Client: Which surface of the target does this nanobody cover?

Consultant: It covers a mostly helical patch on OB0413, a putative metal-dependent hydrolase from Oceanobacillus iheyensis. The patch is rich in charged and polar side chains, with a hydrophobic loop residue alongside. All structures and outcomes here are model predictions, and experiments might show something else.

Client: Here are the sequences, each numbered sequentially rather than by an antibody scheme.

Target: MDVRFPIGKLQVPEKVTIEDIHEWLKQIETYTNRLGETVNSLNDEELSKTYREGSWDIRQLVHHIADSQLNMYQRLKLALTDESPTVPAFDQEKWAIQPDTNLPVETSIKMLEGINERIVSLGYRLTEEQLDQSFVHQINGEISVASKVAKLAWHEEHHLAHIKIALSNNSGS

Starting nanobody: QLQLQESGPGLVKPSETLSLTCTVSGGSISSGQYFWSWIRQPPGKGLEWIGHIFYRGSTYYNPSLENRVTISVDTSKNQFSLKLSSVTAADTAVYYCARMGFSTPRGWSFDYRGQGTLVTVSS

Backbone model:
Amino acid sequence: MDVRFPIGKLQVPEKVTIEDIHEWLKQIETYTNRLGETVNSLNDEELSKTYREGSWDIRQLVHHIADSQLNMYQRLKLALTDESPTVPAFDQEKWAIQPDTNLPVETSIKMLEGINERIVSLGYRLTEEQLDQSFVHQINGEISVASKVAKLAWHEEHHLAHIKIALSNNSGS
Amino acid sequence: QLQLQESGPGLVKPSETLSLTCTVSGGSISSGQYFWSWIRQPPGKGLEWIGHIFYRGSTYYNPSLENRVTISVDTSKNQFSLKLSSVTAADTAVYYCARMGFSTPRGWSFDYRGQGTLVTVSS
């Protein structure tokens, strides 16, 4: 297993169906509670664990998950409300070292409760035509609504897997 | 220990509505980690997923049944229910309620299931 990609890289079907969207929304709908059950009782020593040498620790990972969901949710709504708007790049390395990442993980769990509920509500009501609407990322180019929903689900699971690796054996120590 | 128990009539007449309740004990139906599911097994056949519900009310149904199925939740009673309308002999099956959880790499699975209740559709 490659500990950098414990669930593999994101793979999006060439043709995304509403059934695909619903599968991803089910993951998102249960995610915040699954994350909370994993991290809410951790002490500072446990939160400082990493999944590999030089990686973010669990505290940083939880805050990064919330930051990423917020940014991607905003991009999702922009794609649905504007005609292919351009969005700025998100520098996750610089975001992960800001002082607010020292806050308790509960603050980001609270953010995710609201954000993921909004994503699920919005996603459940997407039409086939809306799946092809897009935004333009400054670096990655055109990204569809369909691809973004896939990313929203995958990214959360990707980092939960990192958290579980960090907790189980510290193999990157 | 979490337990799920099906209850409801074991005999239903054709064209009527099959109605079952699942009572959850030893845990909370309001846990946001899970979906609460109905599945069935017709005689001599494999398991068939009927649908599931999140405790806040969102539902997902098997497309082959969706125009006849209603799943609902009552968090105050720690219960969820199935209604299947316009039944025929083909709906005779053992009906189970189950808890559905997600993990990687396995995906979705049923980690707790009731004992099942036979429902016969017969005049």

How do they meet?

Consultant: In the binder's CDR1, Q33 rests against target N33, R34 and E37, while F35 lies across K26, E29 and T30. In CDR2, H52 meets target K26 and F54 meets E29. Binder S58 and Y60 both hydrogen-bond to that same glutamate, Y60 also touches target Y124, and R56 forms a salt bridge with target E117. In CDR3, F102 covers target Q27, R34 and E157, T104 reaches the loop residue I7, and W108 leans on K26 and Q27. This design is the first incumbent, the running best against which a round is judged.

Client: What happens in round 1, with the binder substitutions Q33→K + H52→D + T104→I?

Consultant: The variant ranks far lower, so the start remains the incumbent. These positions originally touch the target around R34, at K26 and at I7, but the variant has no reliable placement from which to read new contacts. A lysine near target R34 might be repelled, though the three effects cannot be separated.

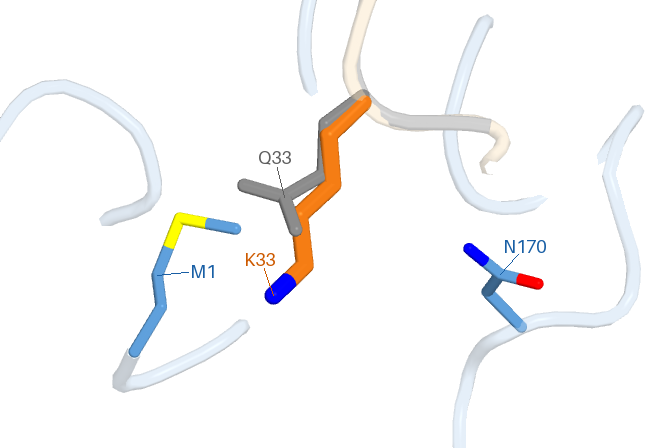
Q33→K with target M1 and N170, the old binder overlaid on the new pose; the old side chain is gray, the new one orange and target residues blue. Dashes in these pictures mark polar contacts in a single prediction; the description keeps to bonds found in a majority of the models.

Client: Round 2 is F35→Y + F54→Y + F102→Y. How does it compare?

Consultant: It ranks higher and becomes the incumbent. Each ring keeps its packing partners and adds hydrogen bonding: Y35 to target E29 and the backbone of K26, Y54 to the backbone of E29, and Y102 to Q27. Elsewhere, binder Q33 stops resting on target E37. Tyrosine is phenylalanine with a hydroxyl, so it plausibly suits a surface where polar groups surround the carbon stems of long side chains. The credit belongs to the trio as a whole.

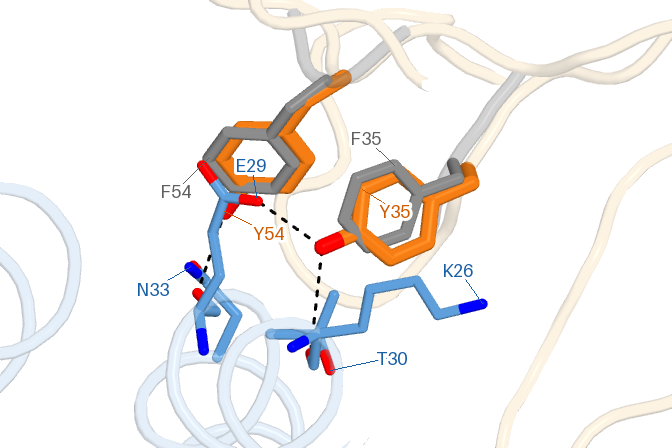
F35→Y and F54→Y with target K26, E29, T30 and N33.

Client: And round 3, Y54→F + Y60→T + Y102→F?

Consultant: That ranks far lower and is set aside. It removes the hydroxyls that bond to the target's E29 backbone and Q27, and shortens binder Y60, which has no consistent contact in this incumbent. Losing those bonds is a reasonable explanation, but the new pose is too uncertain to confirm it.

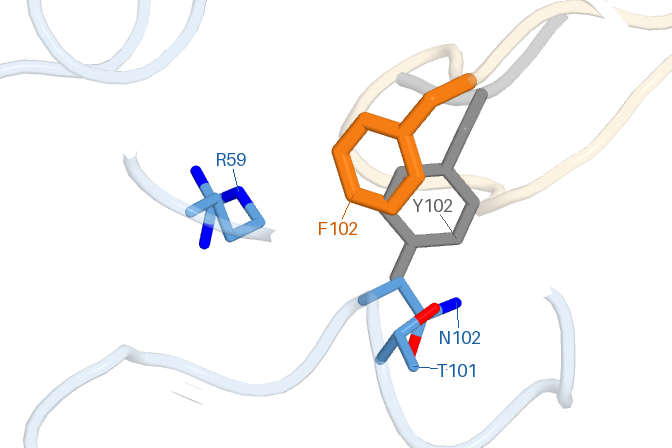
Y102→F with target R59, T101 and N102, the old binder overlaid on the new pose.

Client: What about Y54→H + Y102→F in round 4?

Consultant: The pair ranks far lower than the incumbent, with no trustworthy pose. Histidine can hydrogen-bond, but it is shorter than tyrosine and may not reach the backbone of target E29. Meanwhile, phenylalanine cannot supply the bond to target Q27. Either loss could matter.

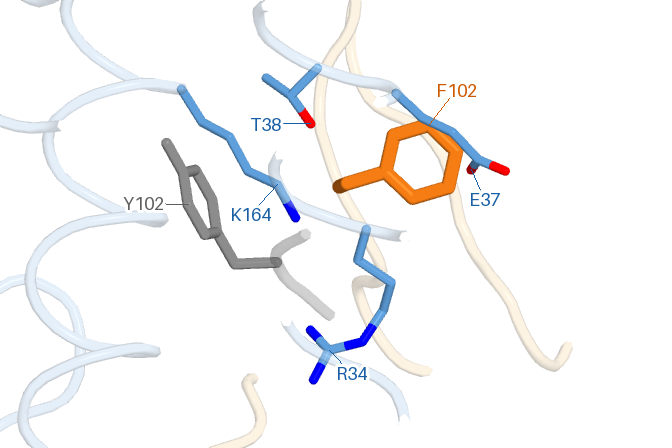
Y102→F with target R34, E37, T38 and K164, the old binder superposed on the new pose.

Client: Round 5 combines G32→S + Y54→F + Y102→F. Where does it land?

Consultant: Far lower in the ranking. Binder G32 only grazes target E29, T30 and N33, and serine adds a side chain where there may be little room. The same two tyrosine hydroxyls disappear as in round 3. Without a dependable placement, serine's share of the result is unknown.

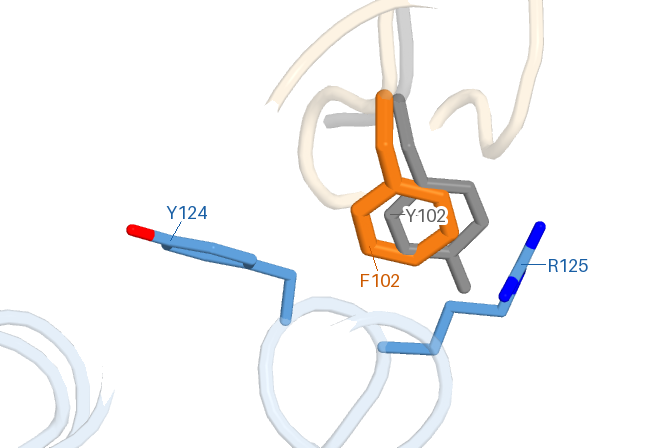
Y102→F with target Y124 and R125, the old binder overlaid on the new pose.

Client: How does round 6 go, with Y54→F + Y60→D + Y102→F?

Consultant: It too ranks far lower, and its position on the target is unresolved. Aspartate could bring a negative charge close to target E29. However, threonine at binder position 60 fares similarly alongside the same two phenylalanines, so charge is not needed to explain the result.

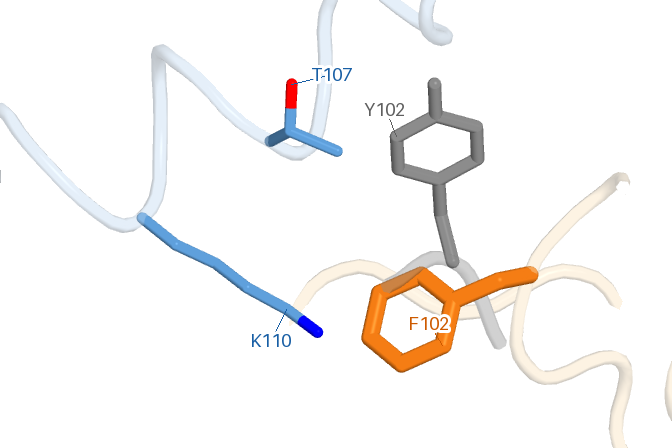
Y102→F with target T107 and K110, the old binder aligned to the new pose.

Client: And R56→H + Y102→F in round 7?

Consultant: This variant ranks far lower, leaving the round 2 design in place. Binder R56 only brushes target E117 in the incumbent, and a shorter, mostly neutral histidine would be a poorer partner for that acid. No convincing pose emerges. Y102→F is common to rounds 3 through 7, which suggests that the bond to target Q27 matters. Still, that substitution never appears alone, and the starting design does dock with F102.

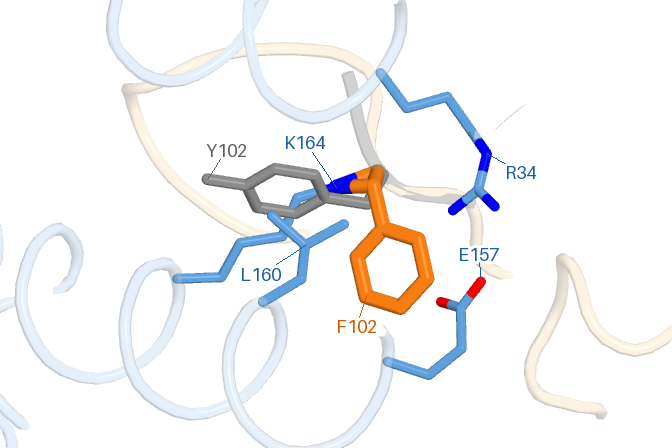
Y102→F with target R34, E157, L160 and K164, the old binder overlaid on the new pose.

Client: Round 8 has a single substitution, T104→F. What does it do?

Consultant: It ranks slightly higher and is carried forward. Both threonine and phenylalanine lie against target I7, so the partner is unchanged. A larger nonpolar ring probably covers that isoleucine a little better than a small polar side chain does.

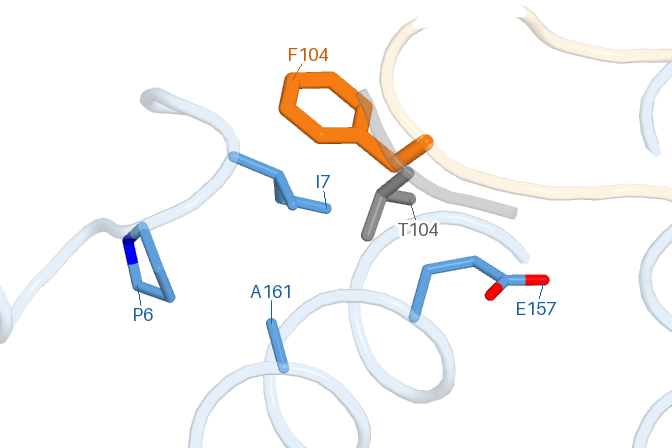
T104→F with target P6, I7, E157 and A161.

Client: What comes of Y35→W in round 9?

Consultant: Tryptophan ranks far lower, so tyrosine stays. In the incumbent, Y35 fits against target K26, E29 and T30 and hydrogen-bonds to E29. The variant's contacts are uncertain, but both phenylalanine and tyrosine can sit here, so the bulkier double ring is likely too large or poorly shaped for the space.

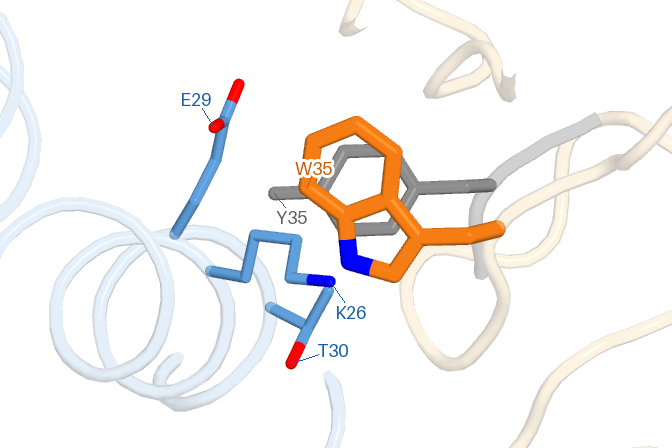
Y35→W with target K26, E29 and T30.

Client: Round 10 pairs Q33→H + Y60→I. What is the result?

Consultant: Together they rank far lower, and neither is kept. In this incumbent, binder Q33 lies along target N33 and R34 and hydrogen-bonds to E37, while Y60 bonds to target E29 and touches Y124. Isoleucine has no hydroxyl to offer, and a rigid histidine ring may not follow glutamine's path. Both ideas are inferences, since the variant has no settled pose.

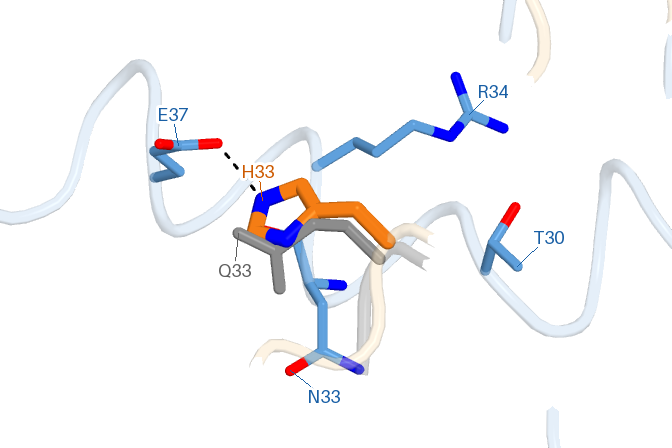
Q33→H with target T30, N33, R34 and E37.

Client: How about round 11, Q33→S + M100→E?

Consultant: This one ranks higher and takes over as the incumbent. Serine keeps the hydrogen bond to target E37 while giving up the packing on N33 and R34. In CDR3, M100 scarcely reaches target K26, whereas glutamate forms a salt bridge with it. Binder H52 also gains contact with K26, and Y60 loses its bond to target E29. The new charge pair is an appealing explanation, but the serine may contribute too.

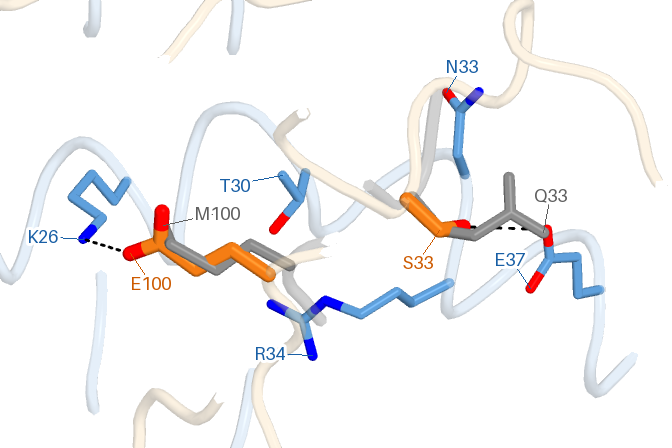
Q33→S and M100→E with target K26, T30, N33, R34 and E37.

Client: Where does S31→Y + H52→D stand in round 12?

Consultant: It ranks far lower and is dropped. Binder S31 has only a glancing contact with target E37, and H52 rests on K26. The variant cannot be placed with confidence. Aspartate might seem a natural partner for lysine, but it removes the ring's packing and may repel binder E100, which already pairs with K26. The bulk added at position 31 is another possible cause.

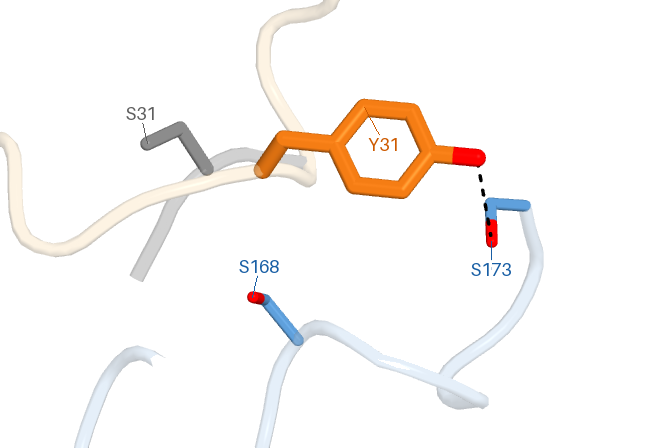
S31→Y with target S168 and S173, the old binder superposed on the new pose.

Client: And round 13, G32→R + H52→E?

Consultant: The ranking is again far lower, with no reliable pose. Arginine puts a long side chain where glycine skims the target helix, and glutamate replaces the ring against target K26. Every variant with an acid at binder position 52 falls sharply, even before E100 is present. That hints that the histidine's packing is useful, although other substitutions always come with its loss.

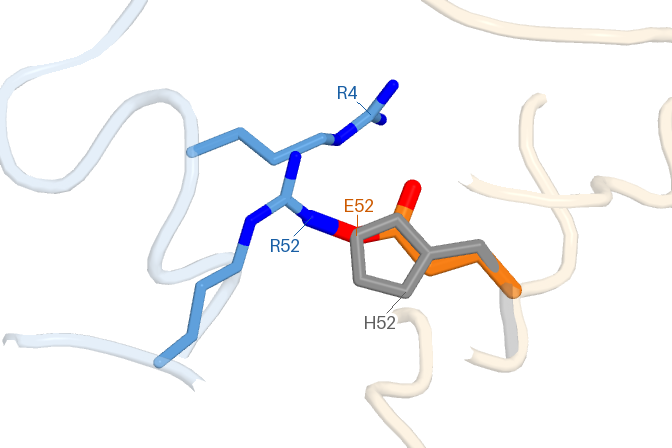
H52→E with target R4 and R52, the old binder overlaid on the new pose.

Client: Round 14 is G32→W. How does it fare?

Consultant: It ranks far lower, and the incumbent stands. Glycine's light contact with target E29, T30 and N33 might look like space to fill, yet tryptophan yields no credible placement. Serine and arginine here also belong to much lower-ranked variants. The loop may pass too close to the helix for a side chain, or may need a backbone shape that glycine adopts easily.

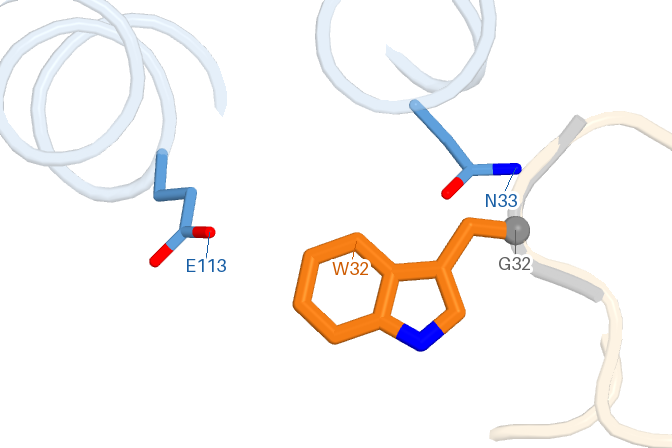
G32→W with target N33 and E113.

Client: Which design is best overall?

Consultant: The round 11 design, which ranks far higher than the start and has a confidently predicted interface. It carries Q33→S + F35→Y + F54→Y + M100→E + F102→Y + T104→F.

Its sequence: QLQLQESGPGLVKPSETLSLTCTVSGGSISSGSYYWSWIRQPPGKGLEWIGHIYYRGSTYYNPSLENRVTISVDTSKNQFSLKLSSVTAADTAVYYCAREGYSFPRGWSFDYRGQGTLVTVSS

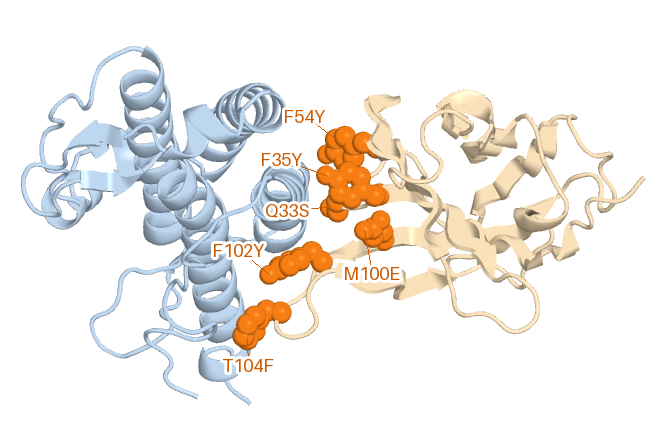
The whole final complex, with the target pale blue, the binder pale orange and side chains that differ from the start as orange spheres.

Client: So what does this target want from a binder?

Consultant: The predictions favor rings that both pack and hydrogen-bond along the helix: binder Y35 and Y54 at target E29, and Y102 at Q27. Around target K26, they favor an acid at binder position 100, with H52 and W108 supplying packing. A small polar S33 suffices for target E37, and a nonpolar F104 on I7 gives a slight advantage. Binder R56 pairs with target E117, while Y60, whose contacts vary, rests on target H22 in this design.

The clearest things to avoid are tryptophan at binder positions 32 and 35, each tested alone. More tentatively, because the evidence comes from combined substitutions, the predictions favor keeping glycine at 32, avoiding acids at 52, and preserving the hydroxyls at 54 and 102.